The target is a bifunctional adenosylcobinamide kinase/adenosylcobinamide-phosphate guanylyltransferase from Bacillaceae.

Target sequence: MHFITGGAFNGKRQWVKETYLHESQREYVWACAYDGDSLSCDDSSQDIMILEGMEHWMKQCAGNYGAVLSSIEHWLEWERNKEGRLLLIIGTDISKGIVPVDEEDRTWRDETGRLYQYMVKKSEKAYVLWFGIAKLLKGREKE

Starting nanobody binder, numbered sequentially: DVQLVESGGGLVQPGGSLRLSCAASESILSRYAMAWYRQGPGEQRELVAVIFTNGKIYYADSVKGRFTISRDNAKNMVYLLMSNLRPEDTAVYYCNRFLAGPWGQGTQVTVSS

Predicted complex (target, then binder):
Amino acid sequence: MHFITGGAFNGKRQWVKETYLHESQREYVWACAYDGDSLSCDDSSQDIMILEGMEHWMKQCAGNYGAVLSSIEHWLEWERNKEGRLLLIIGTDISKGIVPVDEEDRTWRDETGRLYQYMVKKSEKAYVLWFGIAKLLKGREKE
Amino acid sequence: DVQLVESGGGLVQPGGSLRLSCAASESILSRYAMAWYRQGPGEQRELVAVIFTNGKIYYADSVKGRFTISRDNAKNMVYLLMSNLRPEDTAVYYCNRFLAGPWGQGTQVTVSS
Repeated sequence: MHFITGGAFNGKRQWVKETYLHESQREYVWACAYDGDSLSCDDSSQDIMILEGMEHWMKQCAGNYGAVLSSIEHWLEWERNKEGRLLLIIGTDISKGIVPVDEEDRTWRDETGRLYQYMVKKSEKAYVLWFGIAKLLKGREKE
Repeated sequence: DVQLVESGGGLVQPGGSLRLSCAASESILSRYAMAWYRQGPGEQRELVAVIFTNGKIYYADSVKGRFTISRDNAKNMVYLLMSNLRPEDTAVYYCNRFLAGPWGQGTQVTVSS
């Protein structure tokens, strides 16, 4: 699994398209939380699964963060069940700026950060995007 | 688009039981985790329960031990059995794919004190 993070408007979507999908013959499915797509689609026909808007799905779960984690574990199993599958997870870094005064928003920020730490731990590669430039946080660039 | 129809809501006394039903297409039930949500007066919509395609189940802490989610793929149905109902369970209940929109009309559950 590859995890892609960074602040809002740092070019994460475009970078993923160019890095993984440009000139690719692999079939992919793109689920976008911002468009109302489900995190839990168990479609086994594609080679690449992209989950965009991890922080938004975390907000939608209304404090049931364990249910989101269970969904991610199902996708990790999907990736392991067949050679050539790749799971891509995109999540906006919401830990920067002023700490929210609303306890629900503060809890959402903290739990999203915990989920991101878990996803980095489970990832083969993790990237941070800054102004369209990707920095490798985990894994090794092939030489 | 996907059509989901909730039913089985009504008026019930505290401590009572209801079974909610959700009619969903075969293509939805075979591919998606299914969830029940609820929205009380002036509240945000909250997750109640999830049933995953592999049979694993998740419950919100507020309903754990009182509510049971199940599915019947032969009948294209998802159920929520609610037991030991409390006034705070009063809400419109919605069925959907887990963490997806759009939303249907829902079914009203009212627990009178």

All structures and outcomes here come from computational prediction, and no affinity has been measured.

R31E, within CDR1 of the starting binder, is predicted to disfavor binding. Arg31 forms a backbone-to-backbone hydrogen bond with target Asp42, whereas the variant cannot be placed reliably on the target. Glutamate could in principle make the same bond, so a likelier cause is repulsion between its negative charge and Asp42. The starting design remains the baseline.

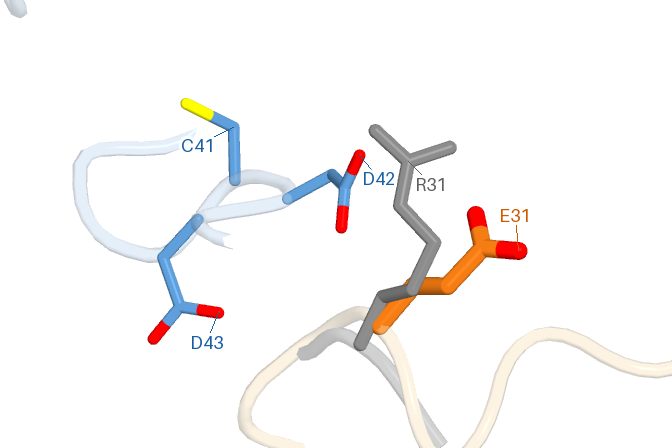
R31E near target Cys41, Asp42 and Asp43, with the old side chain in gray, the new one in orange and target residues in blue. Throughout, dashed lines are the polar contacts of just the one model drawn; the discussion ignores those that don't recur across predictions.

Predicted engagement of the target by the F98N variant wanes. Phe98, in CDR3, hydrogen-bonds to the backbone at the target's Ser38 contact and packs against target Ala67. With asparagine, the binding geometry becomes uncertain, probably because a small polar amide cannot replace the broad nonpolar face of the ring. Phe98 stays.

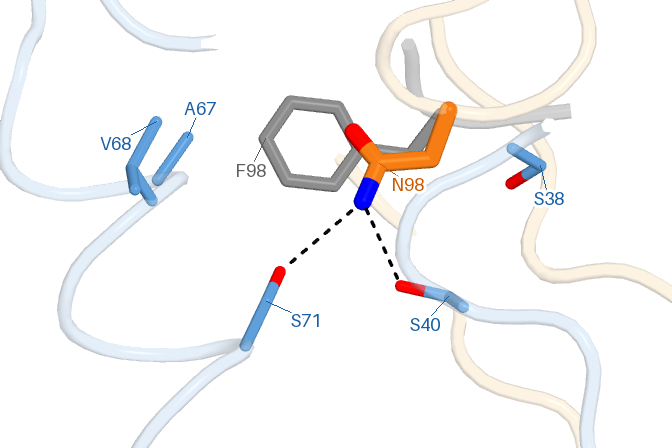
F98N with target Ser38, Ser40, Ala67, Val68 and Ser71.

The binder is changed by F52Y and F98L together, and what follows is a predicted impairment of binding. Phe52, in CDR2, rests against target Ser70 and Ser71, while Phe98 meets Ser38 and Ala67. The variant adds a hydroxyl to one ring and replaces the other with a branched chain, and no dependable complex emerges. Either change could be responsible, and neither is kept.

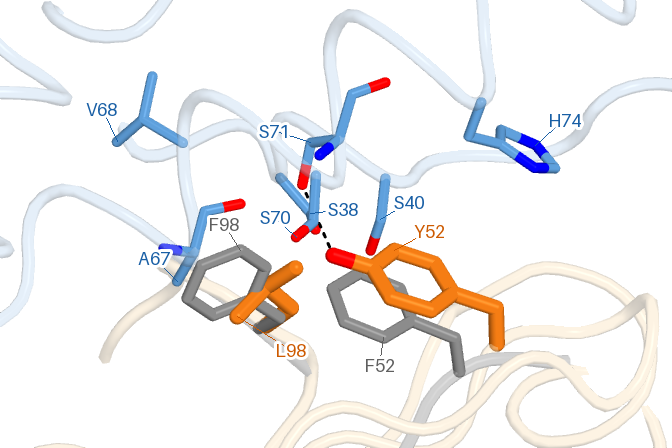
F52Y and F98L with target Ser38, Ala67, Ser70, Ser71 and His74.

Binding after K56E is predicted to be weaker. Lys56, in CDR2, has no persistent contact with the target, yet the variant lacks a well-defined placement. Direct contacts do not explain this, although the charge reversal may be unwelcome near target Glu73. The baseline keeps its lysine.

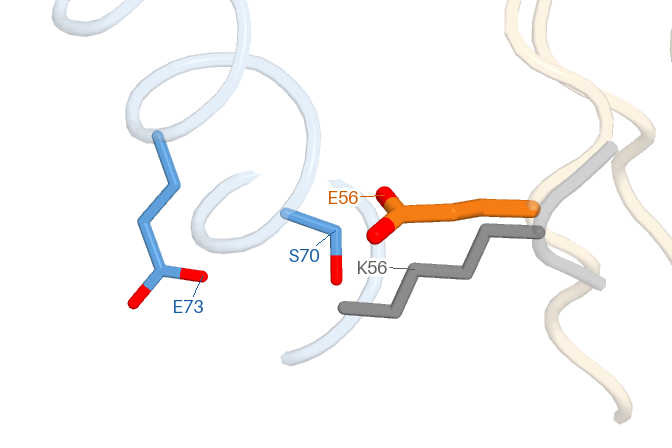
K56E near target Ser70 and Glu73.

G101S, within CDR3, is predicted to favor binding. Gly101 only grazes target Gly36, whereas Ser101 forms a backbone-to-backbone hydrogen bond with it. Since the bond does not use the serine hydroxyl, the benefit may come from restricting a flexible backbone to a suitable conformation. This variant becomes the baseline.

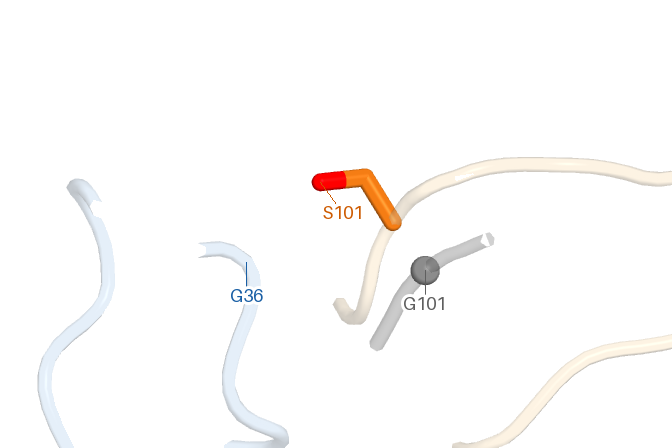
G101S beside target Gly36.

Modelled engagement of the target by the A100M variant wanes sharply. Ala100, in CDR3, sets its methyl group against target Ser38, but with methionine the binder finds no convincing position. The space beside this target loop appears poorly suited to a larger side chain, and the change is dropped.

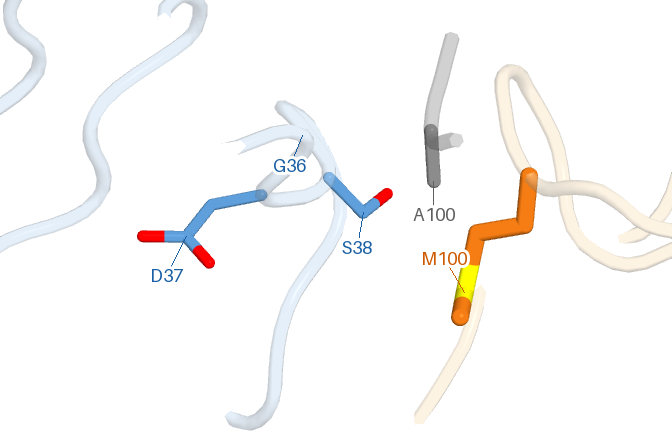
A100M with target Gly36, Asp37 and Ser38.

The binder is changed by Y58F, with essentially no net effect on predicted binding. In the baseline, Tyr58 of CDR2 hydrogen-bonds to target Asn64 and packs against Asn64 and Ala67. Phe58 loses the hydrogen bond but covers Asn64, Gly66 and Ala67. The ring therefore seems to matter more than its hydroxyl. The baseline retains Tyr58.

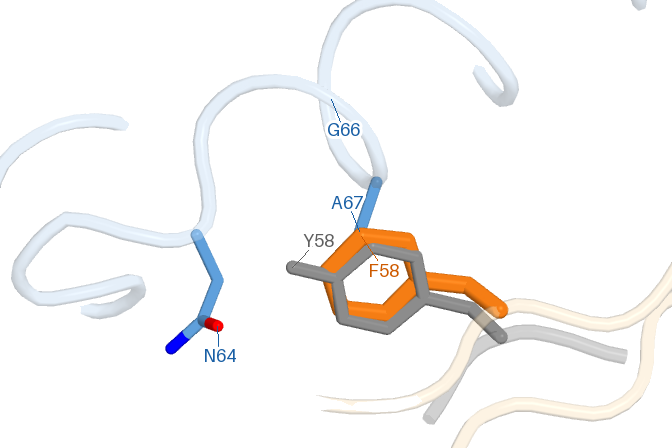
Y58F with target Asn64, Gly66 and Ala67.

Binding after A33Y is predicted to be stronger. Ala33, in CDR1, scarcely reaches target Ser40. Tyr33 packs against target Ser40, Cys41, Ser71 and His74, makes a backbone hydrogen bond with Ser40, and also hydrogen-bonds to His74 and the Cys41 backbone. A long ring with a polar tip seems well suited to bridging this target loop and the neighboring helix.

Elsewhere, binder Thr53 gains a hydrogen bond to the target Cys41 backbone, and binder Phe98 now touches target Cys61. Binder Arg31 loses its bond to target Asp42, and binder Tyr32 leaves Cys41, but the gains apparently outweigh these losses. A33Y joins G101S in the baseline.

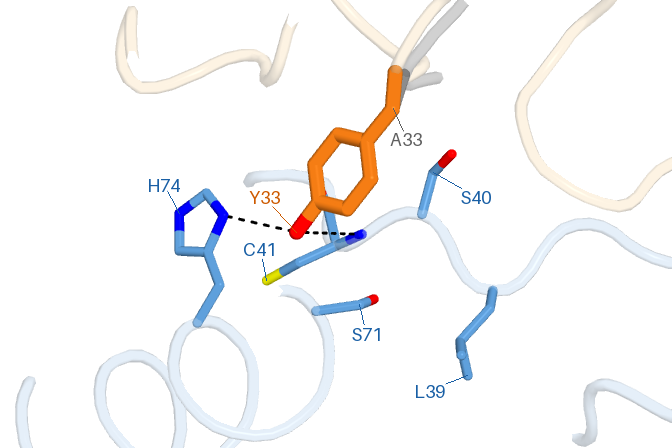
A33Y with target Leu39, Ser40, Cys41, Ser71 and His74.

F52L and S101F, made together in CDR2 and CDR3, are predicted to disfavor binding strongly. The baseline has Phe52 against target Ser70 and Ser71, and Ser101 bonded to the backbone of target Gly36. The variant has no reliable bound arrangement. Lost aromatic packing at 52 or crowding at 101 could each account for this, and both changes are discarded.

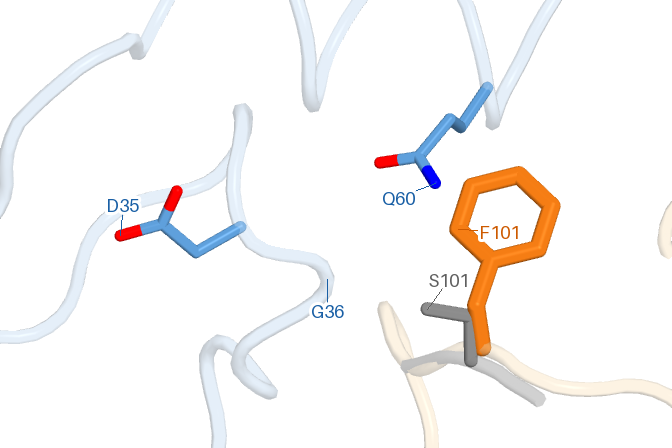
S101F, with the variant laid onto the earlier design's pose, near target Asp35, Gly36 and Gln60.

Predicted engagement by the variant carrying F52W and R97T falls steeply. Tryptophan enlarges the ring that lies on target Ser70 and Ser71, while threonine removes a CDR3 positive charge from a residue that only brushes target Ser38. The model cannot settle on a complex. The effects of bulk and charge cannot be separated here, and the baseline stands.

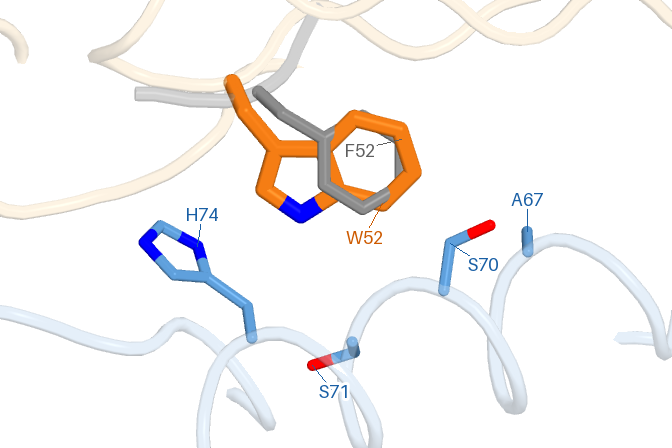
F52W, with the variant laid onto the earlier design's pose, near target Ala67, Ser70, Ser71 and His74.

The binder is changed by F98I, and a large impairment of binding is predicted. Phe98 now packs against target Cys61 and Ala67 and keeps its backbone hydrogen bond with Ser38. Isoleucine leaves the binder's placement unresolved. Taken with F98N, this suggests that hydrophobicity alone is insufficient and that the site needs the reach and flat shape of the ring. Phe98 is retained.

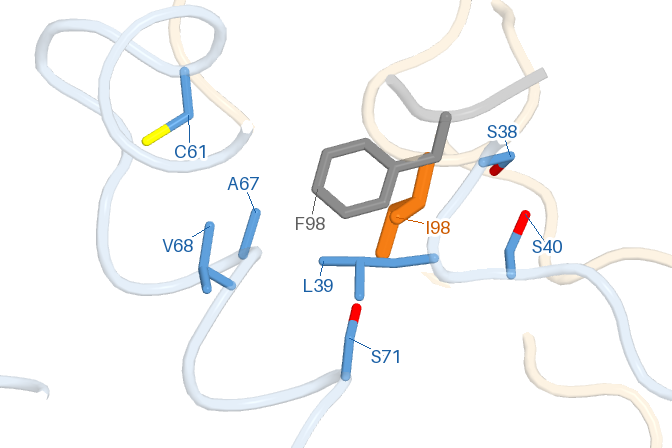
F98I with target Ser38, Leu39, Cys61, Ala67 and Val68.

Binding after F52L and A100Y together is predicted to be much weaker. Phe52 on target Ser70 and Ser71 gives way to a smaller side chain, and Ala100 on target Ser38 to a far larger one. No trustworthy complex results. Crowding at 100 would agree with A100M, but F52L may also contribute. Neither is carried forward.

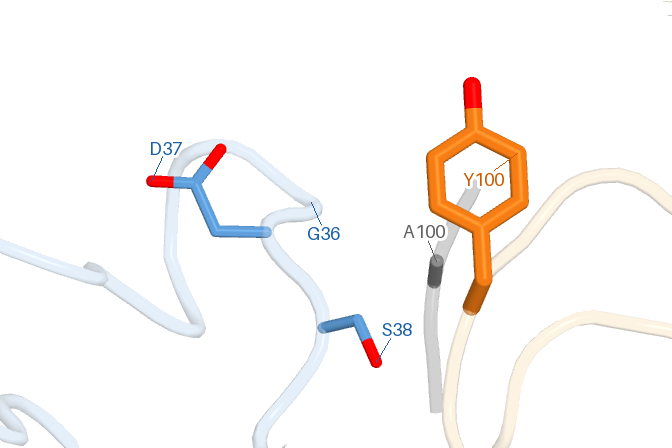
A100Y with target Gly36, Asp37 and Ser38.

Y58W, within CDR2, is predicted to disfavor binding markedly. Tyr58 hydrogen-bonds to target Asn64 and lies across Asn64, Gly66 and Ala67. Trp58 still touches Asn64 and Ala67 but loses Gly66 and the hydrogen bond. Binder Phe98 and Leu99 gain backbone hydrogen bonds with target Leu39 and Trp57, respectively, while binder Asn54 leaves target His74 and Phe98 leaves target Cys61. Because Y58F tolerates loss of the hydrogen bond, the likelier problem is that the larger ring shifts the interface. Tyr58 stays.

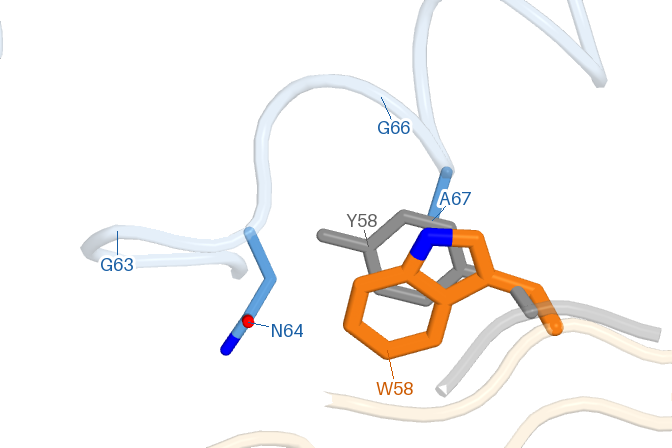
Y58W with target Gly63, Asn64, Gly66 and Ala67.

Computed engagement of the target by the Y58L variant wanes greatly. Of the tyrosine's target partners, Leu58 keeps only Ala67. Binder Leu47, a framework residue, trades packing on target Asn64 for a backbone bond with Ala62. Binder Phe52 reaches target His74 and binder Lys56 bonds to target Ser70, but binder Thr53 and Asn54 lose their contacts with Cys41 and His74. Without a flat ring at 58, CDR2 seems to seat less favorably. The baseline is unchanged.

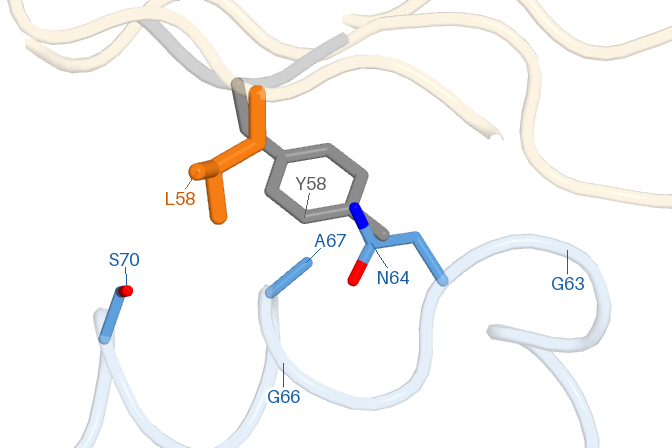
Y58L with target Gly63, Asn64, Gly66, Ala67 and Ser70.

The binder is changed by S30K and Y32F, both in CDR1, and what follows is a large predicted enhancement of binding. Ser30 has no lasting target contact, and Lys30 only just reaches target Asp42. Phe32 packs against target Ser38 and Ser40, as Tyr32 does. Such small contact differences do not explain the size of the gain. Lysine may complement the acidic loop, or removing the hydroxyl may make the ring easier to bury, but neither change is tested alone. Both enter the baseline.

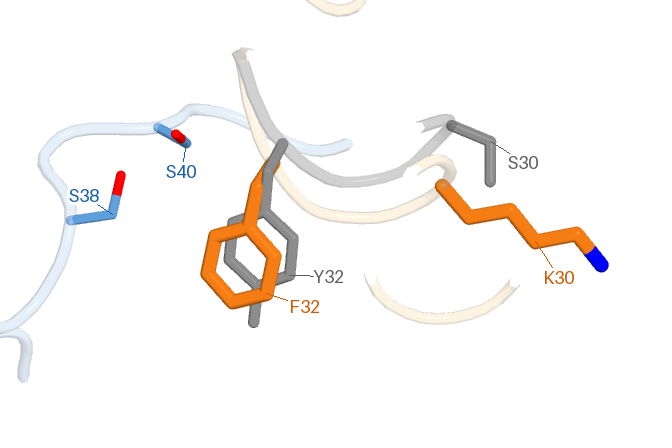
S30K and Y32F with target Ser38 and Ser40.

Binding after A100I is predicted to be far weaker. Ile100 packs against target Ser38 just as alanine does, but other contacts rearrange. Binder Tyr33 and Thr53 lose their hydrogen bonds to the target Cys41 backbone, and binder Phe98 loses its packing on target Leu39. New hydrogen bonds from binder Tyr33, Thr53 and Asn54 to target Trp75, His74 and Glu77, respectively, do not compensate. The added bulk plausibly pushes the binder from the loop toward the helix. Ala100 is kept.

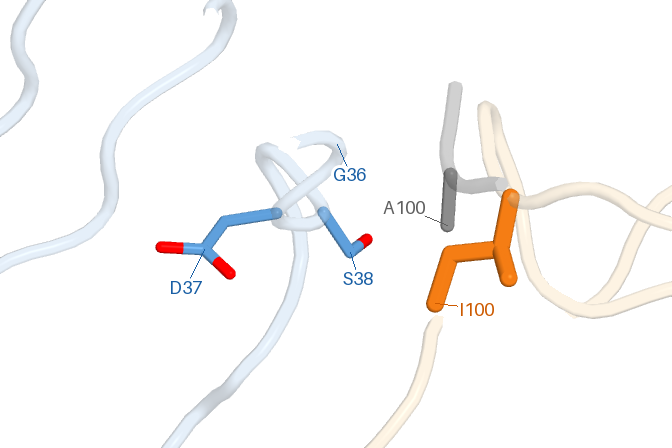
A100I with target Gly36, Asp37 and Ser38.

Y58I, within CDR2, is predicted to disfavor binding strongly. Like leucine, Ile58 touches only target Ala67, giving up Asn64 and Gly66. Binder Phe52 moves from target Ser71 to His74, and binder Thr53 and Asn54 again lose Cys41 and His74. The loss comes despite a new salt bridge from binder Arg31 to target Asp42 and a hydrogen bond from binder Lys56 to target Ser70. A branched aliphatic chain again appears unable to replace the ring, and the change is not adopted.

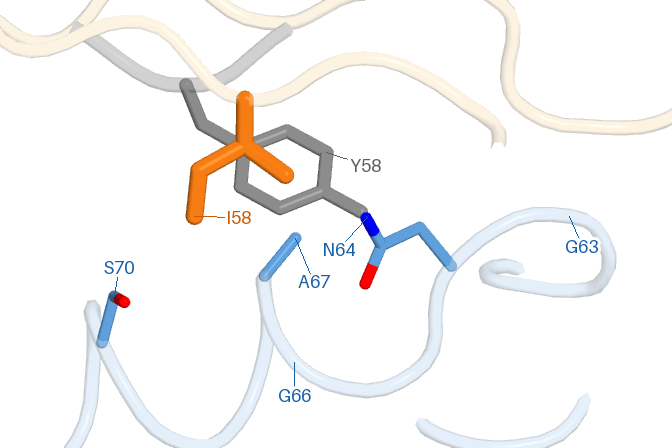
Y58I with target Gly63, Asn64, Gly66, Ala67 and Ser70.

The best design carries S30K, Y32F, A33Y and G101S. It is predicted to bind far better than the starting nanobody, and its interface is modelled with confidence.

Final sequence: DVQLVESGGGLVQPGGSLRLSCAASESILKRFYMAWYRQGPGEQRELVAVIFTNGKIYYADSVKGRFTISRDNAKNMVYLLMSNLRPEDTAVYYCNRFLASPWGQGTQVTVSS

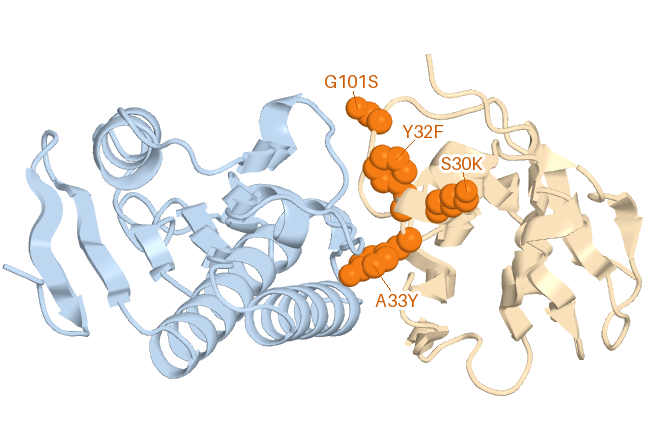
The whole final complex, with the target in pale blue, the binder in pale orange and side chains that differ from the start as orange spheres.

Against this target, the predictions favor aromatic packing combined with hydrogen bonds to the loop from Gly36 to Cys41. Binder position 33 is well served by tyrosine, which links that loop to target Ser71 and His74. Position 98 favors phenylalanine against target Leu39, Cys61 and Ala67, and position 58 favors tyrosine or phenylalanine across target Asn64, Gly66 and Ala67. A small alanine suits position 100, serine improves on glycine at 101, and Lys30 and Phe32 are favored as a pair. Binder Phe52 is worth keeping, although it is only ever changed alongside another residue. Binder Leu47, Thr53, Asn54 and Leu99 also support the modelled interface, but their preferences are untested.

The predictions argue against glutamate at binder positions 31 and 56, bulk at 100, nonaromatic residues at 58 and 98, and tryptophan at 58. They also caution against accepting new hydrogen bonds at the expense of those to the target Cys41 backbone.